Engineer: The target is the GpW protein from Alphaproteobacteria: MPTETEKKQARLDQAEQALHDLLTGEQVVRVEYDGDMQEYTRTTEHRLRAYIQELKIDLGLVVKKARSRRVLF

The starting nanobody, numbered sequentially, is: QVQLVESGGGLVQAGGSLRLSCAASGFTFSTYLAAWYRQAPGKEREWVAAISSTGRYPRYADSVKGRFTISRDNAKNTVYLQMNSLKPEDTAVYYCNVLDVGDDGGLEEYWGQGTQVTVSA

Predicted starting complex, target first:
Amino acid sequence: MPTETEKKQARLDQAEQALHDLLTGEQVVRVEYDGDMQEYTRTTEHRLRAYIQELKIDLGLVVKKARSRRVLF
Amino acid sequence: QVQLVESGGGLVQAGGSLRLSCAASGFTFSTYLAAWYRQAPGKEREWVAAISSTGRYPRYADSVKGRFTISRDNAKNTVYLQMNSLKPEDTAVYYCNVLDVGDDGGLEEYWGQGTQVTVSA
Repeated sequence: MPTETEKKQARLDQAEQALHDLLTGEQVVRVEYDGDMQEYTRTTEHRLRAYIQELKIDLGLVVKKARSRRVLF
Repeated sequence: QVQLVESGGGLVQAGGSLRLSCAASGFTFSTYLAAWYRQAPGKEREWVAAISSTGRYPRYADSVKGRFTISRDNAKNTVYLQMNSLKPEDTAVYYCNVLDVGDDGGLEEYWGQGTQVTVSA
């Protein structure tokens, strides 16, 4: 049975494919979220990018930059 | 300091095979989707193949399905294109491309300089 990490990796792969399809000319792409479908277009591409970034942070592939910018008290 | 360096191009007869490599440095390659594009003389650049950052989901343009195979080795920071059953219409400069979503949510995209593939009849 797939682990939670394996499920997130599969979602990341699907989301990356969807983003690439938009950038290569598809007008509408779909990403599945546990049986639900989310559509993205060129005008909502930023939402797909945000989703990809969240998945990568959750998988430990990148550090969340905005939370570490604060230095002064 | 970001570099993508393609190699493996050359001259080959129709029906032959070539293996292209693209070596990456100066960035975290393993988080980027990788792709190959090609541009023939007098034509627009076209997408050939793409592979997800994990290496699990390759995709191909219809014109190359069944003949080309994209793969990647994240430990070596390298993406490959195995090209079999080459045709004269495959003649082009082949470009390596990588794409990721940056920390600010914007796209980060890099291109290699290209490698020439020439398929003679």

Analyst: Every structure and binding outcome here is computed rather than measured.

Engineer: Take T to S at position 54 in CDR2, where threonine hydrogen-bonds to and rests against target D13. Before I order it, does it hurt binding?

Analyst: No, it is predicted to help, and becomes the incumbent. Serine keeps the bond without the packing, and binder Y37 gains contact with target T24. The hydroxyl probably matters more than the methyl.

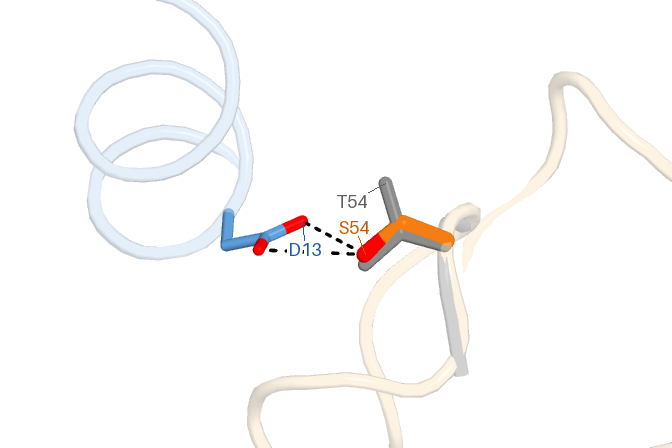
T to S at position 54 beside target D13, with the old side chain gray, the new orange and target residues blue. Only one of the repeated predictions is pictured each time, with dashes for its possible hydrogen bonds; the description keeps to bonds found in a majority of the models.

Engineer: Is I to V at position 51 with S to T at 52 worth pursuing? In CDR2, I51 has no lasting contact, while S52 hydrogen-bonds to target D13.

Analyst: Yes, predicted binding improves, and both swaps carry forward. V51 stays off the target, while T52 keeps the bond and adds packing against target E16. Its methyl may fill a gap, though neither swap is isolated.

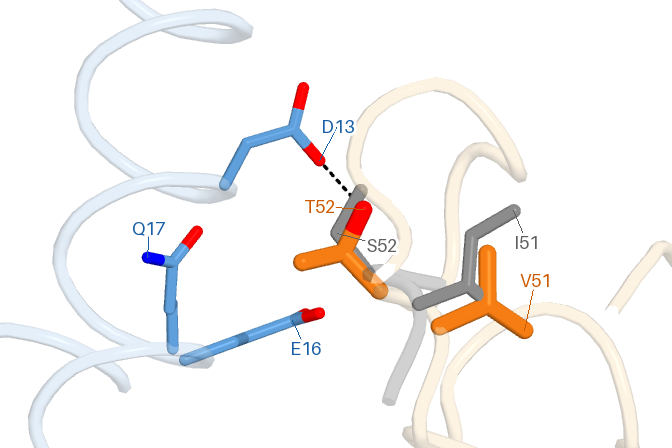
S to T at 52 and I to V at 51, near target D13, E16 and Q17.

Engineer: Does recognition improve with T to M at position 28, R to G at 56 and L to F at 99? The originals, one per CDR, respectively touch target V63, graze Q9 and D13, and touch L23.

Analyst: No, modelled recognition worsens. Binder F99 reaches target L19, H20 and L23, but M28 only brushes target L61 and G56 loses touch. Those losses may outweigh the ring's added contact.

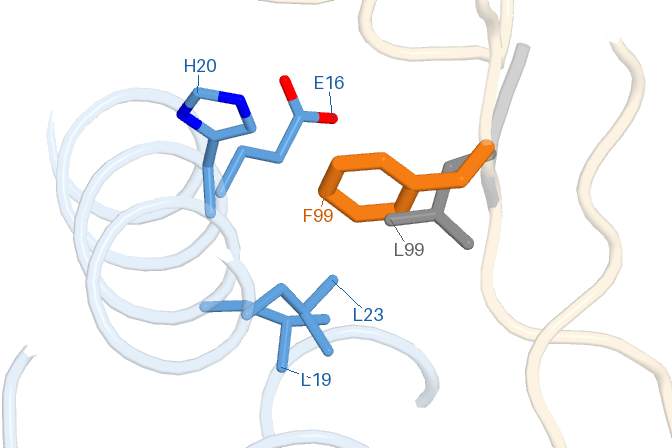
L to F at 99, among target E16, L19, H20 and L23.

Engineer: CDR1's L33 lies against target E16 and H20, and CDR3's L107 against target L23 and R49. Does L to N at position 33 with L to F at 107 hurt?

Analyst: Yes, predicted binding suffers badly, and no reliable bound arrangement emerges. Burying a polar amide or forcing in a ring could be responsible.

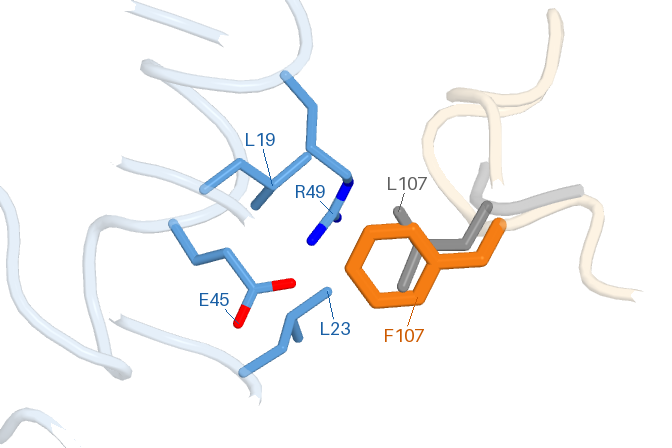
L to F at 107, near target L19, L23, E45 and R49.

Engineer: Is D to P at position 103 worth pursuing? This CDR3 residue's backbone hydrogen-bonds to target Q53.

Analyst: No, this mutant is expected to bind worse. Proline keeps that bond, but binder V101 and G102 lose their contacts with Q53, despite gains at target K56, L61 and V62. Its rigid ring may shift the loop.

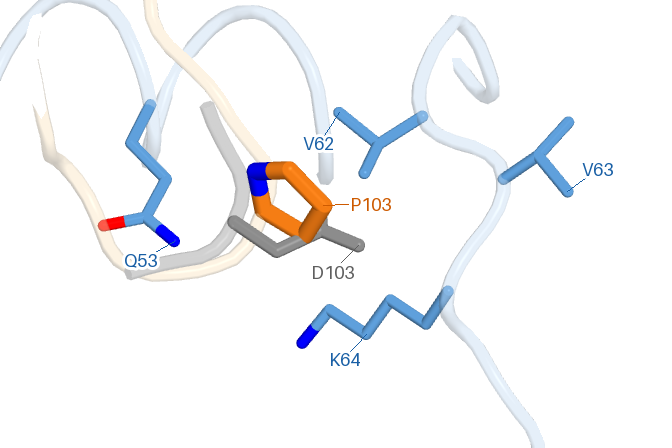
D to P at 103, near target Q53, V62, V63 and K64.

Engineer: Do V to I at position 51, D to E at 103 and D to S at 104 improve recognition? Binder V51 sits off the interface, D103 bonds to target Q53, and D104 grazes it.

Analyst: No, computed recognition declines. Binder E103 keeps the backbone bond, while I51 and S104 make no lasting contact. Such small changes don't explain the drop.

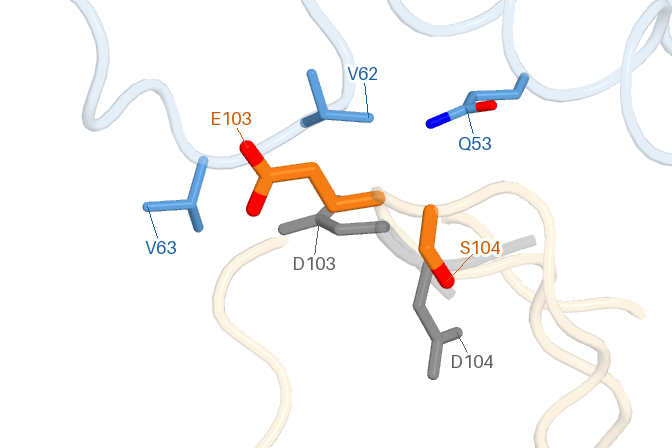
D to E at 103 and D to S at 104, near target Q53, V62 and V63.

Engineer: Is binding harmed by R to S at position 59, D to I at 103 and G to N at 105? CDR2's R59 touches target Q17 and salt-bridges D21; the other two make backbone bonds to target Q53 and R49.

Analyst: No, the prediction is essentially neutral, so the incumbent stays. Binder S59 hydrogen-bonds to target Q17, N105 keeps its bond, and binder A50 meets target H20. These may offset CDR3's lost bonds to Q53.

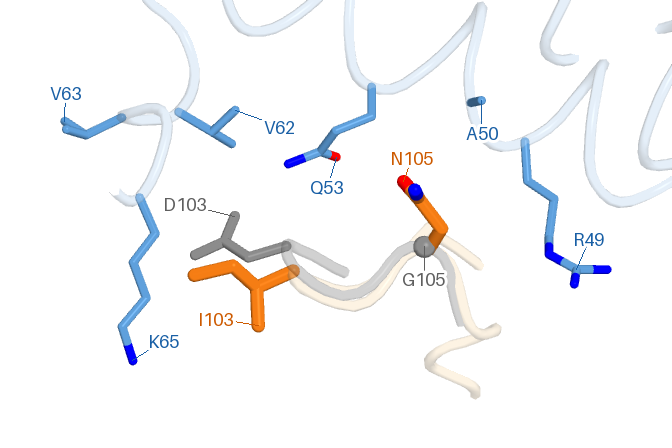
G to N at 105 and D to I at 103, near target R49, Q53 and K65.

Engineer: Is G to L at position 102 worth pursuing? The glycine's backbone bonds to target Q53.

Analyst: No, predicted binding weakens. Leucine only skims Q53, and binder V101 loses its packing there. The loop probably needs glycine's compactness or flexibility.

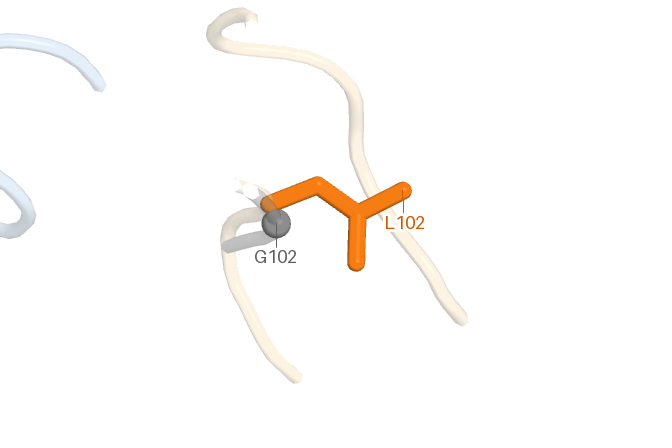
G to L at 102, with no target residue close enough to draw.

Engineer: Does T to S at position 52 with S to A at 53 improve recognition? Binder T52 bonds to target D13 and touches E16, which binder S53 holds through both backbone and side chain.

Analyst: No, modelled recognition falls sharply. The D13 bond and the backbone bond survive, but E16 loses the threonine packing and the hydroxyl bond. Either loss could matter, since a partly buried carboxylate favors snug hydrogen-bond donors.

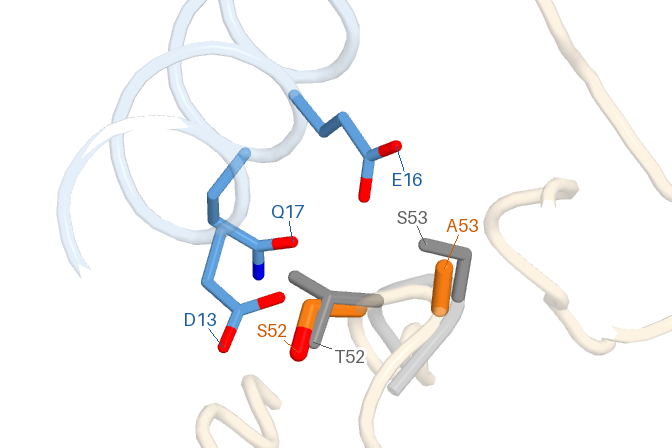
T to S at 52 and S to A at 53, beside target D13, E16 and Q17.

Engineer: Before I order A to T at position 35, Y to T at 57 and D to Q at 103, do they hurt? The originals respectively graze target H20, lean on D13 and bond to Q53.

Analyst: Yes, predicted binding suffers. Binder T57 shifts to target Q17 and Q103 keeps its bond, but binder Y37 and G102 lose theirs to target H20 and Q53. Those indirect losses are plausible causes.

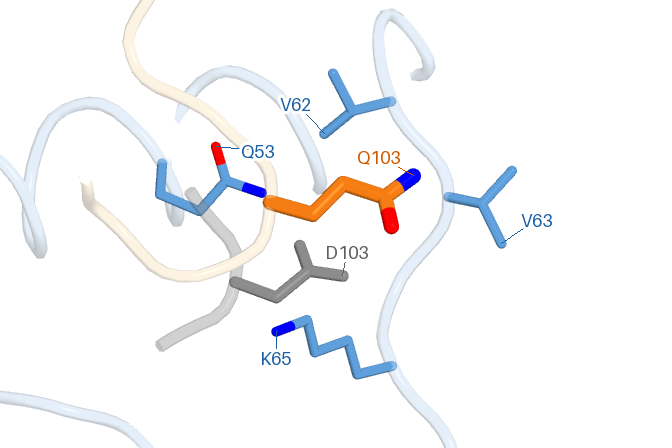
D to Q at 103, near target Q53, V62, V63 and K65.

Engineer: Is T to M at position 31, T to R at 52 and D to Q at 104 worth pursuing? CDR1's T31 bonds to target K56 and touches L61; the others meet target D13 and E16, and graze Q53, respectively.

Analyst: No, expected binding is far worse, with no dependable placement on the target. Arginine might complement those acids but may be too bulky here; the other swaps could also contribute.

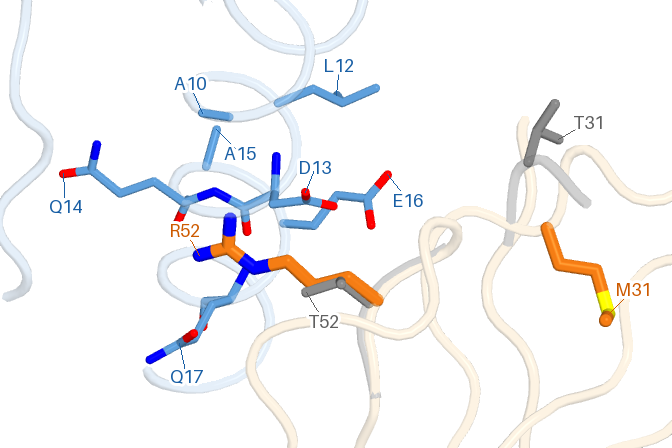
T to R at 52 and T to M at 31, laid onto the incumbent's pose near target D13, E16 and Q17.

Engineer: Does S to P at position 53 with G to A at 105 improve recognition? The originals hydrogen-bond to target E16 and R49, respectively.

Analyst: No, predicted recognition is much poorer, and the complex is uncertain. Proline has neither a hydroxyl nor a backbone NH to offer E16, a likely cause, though alanine may also strain CDR3.

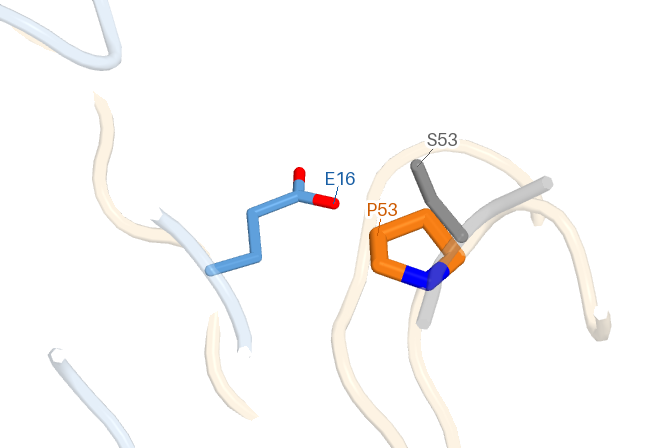
S to P at 53, beside target E16.

Engineer: Does E to R at position 109 hurt? This CDR3 glutamate has no persistent target contact.

Analyst: No, computed binding is about level, and the incumbent stays. Arginine brushes target L23, while binder L99 gains target L19 and H20. Position 109 seems too peripheral for charge to matter.

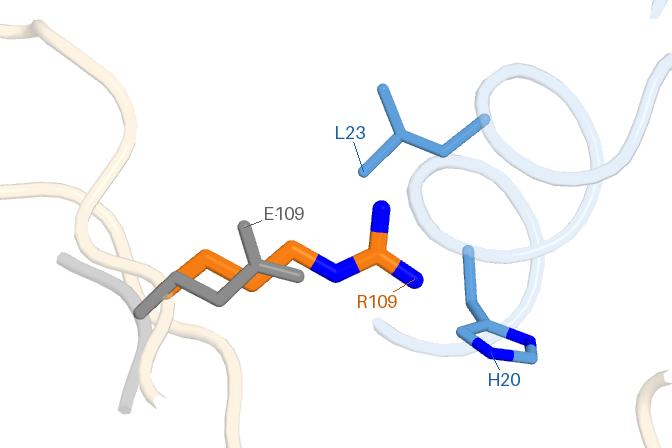
E to R at 109, near target H20 and L23.

Engineer: Is Y to W at position 57 worth pursuing? This CDR2 tyrosine rests on target D13.

Analyst: Not for predicted binding, which is essentially unchanged, so tyrosine stays. Tryptophan keeps D13 and adds target Q14, suggesting either ring suffices.

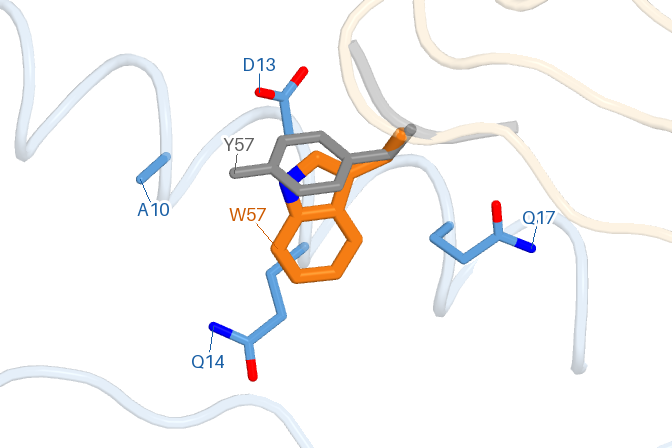
Y to W at 57, near target A10, D13, Q14 and Q17.

Engineer: Does recognition improve with T to S at position 52, S to T at 54 and D to E at 103? Both hydroxyls bond to target D13, the threonine also touches E16, and the aspartate's backbone holds target Q53.

Analyst: No, modelled recognition worsens greatly. The bonds persist, but position 52 loses E16 and T54 presses on D13 again. Reversing the earlier CDR2 swaps may spoil the fit, though binder E103 could share the blame.

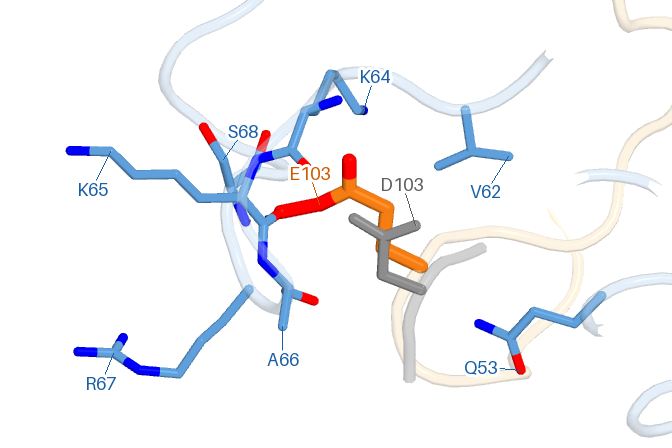
D to E at 103, near target Q53, V62, K64 and K65.

Engineer: Do L to V at positions 33 and 107, plus G to S at 106, hurt? The first leucine touches target E16 and H20, the second L23 and R49, and the glycine skims R49.

Analyst: Yes, predicted binding suffers. All three keep their partners, so the contacts leave this unexplained; shorter valines may fill the space less well.

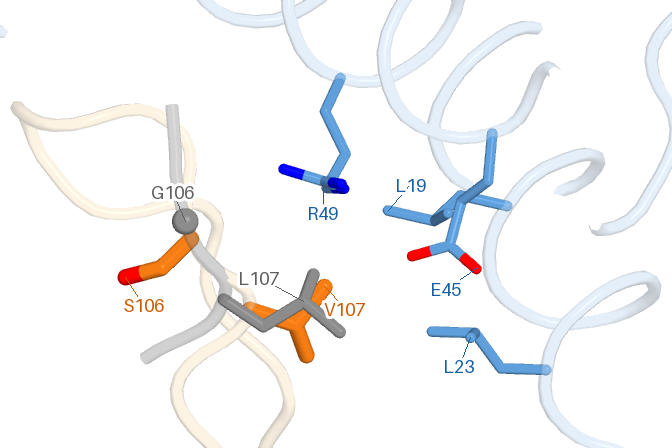
L to V at 107 and G to S at 106, near target L19, L23, E45 and R49.

Engineer: Is R to H at position 59, D to Q at 100 and D to P at 103 worth pursuing? The first two form salt bridges with target D21 and K56, respectively, and the third bonds to Q53.

Analyst: Yes, it is predicted to bind better and becomes the incumbent. Both bridges go: H59 retains packing against target Q17, and Q100 hydrogen-bonds to K56. Binder P103 keeps its bond and adds target V62, while binder A50 gains target H20 and L99 leaves target L23. Proline alone fares worse, so its companions probably compensate for it or accommodate it.

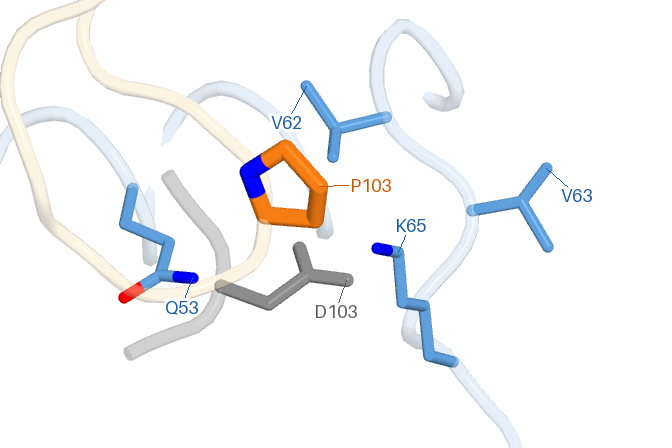
D to P at 103, near target Q53, V62, V63 and K65.

Engineer: Which design is best overall?

Analyst: That mutant, carrying V51, T52, S54, H59, Q100 and P103. Its predicted binding is far better than the start's, with moderate confidence in the interface: QVQLVESGGGLVQAGGSLRLSCAASGFTFSTYLAAWYRQAPGKEREWVAAVTSSGRYPHYADSVKGRFTISRDNAKNTVYLQMNSLKPEDTAVYYCNVLQVGPDGGLEEYWGQGTQVTVSA

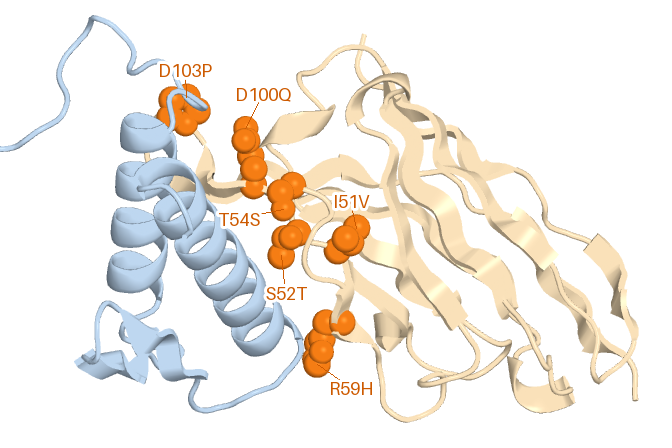
The final complex, with the target pale blue, the binder pale orange and changed side chains as orange spheres.

Engineer: What does this target want from a binder?

Analyst: The predictions favor small hydroxyl side chains against the target's helical D13 and E16: binder T52, S53 and S54. They favor leucines at 33 and 107 over target H20 and L23, Y37 bonding to H20, and an aromatic ring at 57. CDR3 contributes a polar partner for target K56, packing from V101, and backbone bonds to target Q53 and R49, with glycine preferred at 102. Salt bridges at 59 and 100 appear dispensable when H59, Q100 and P103 come together.

They argue against leucine at 102 or proline at 103 alone. Combined swaps also caution against bulk at 52, losing the hydroxyl at 53, and replacing the leucines at 33 and 107.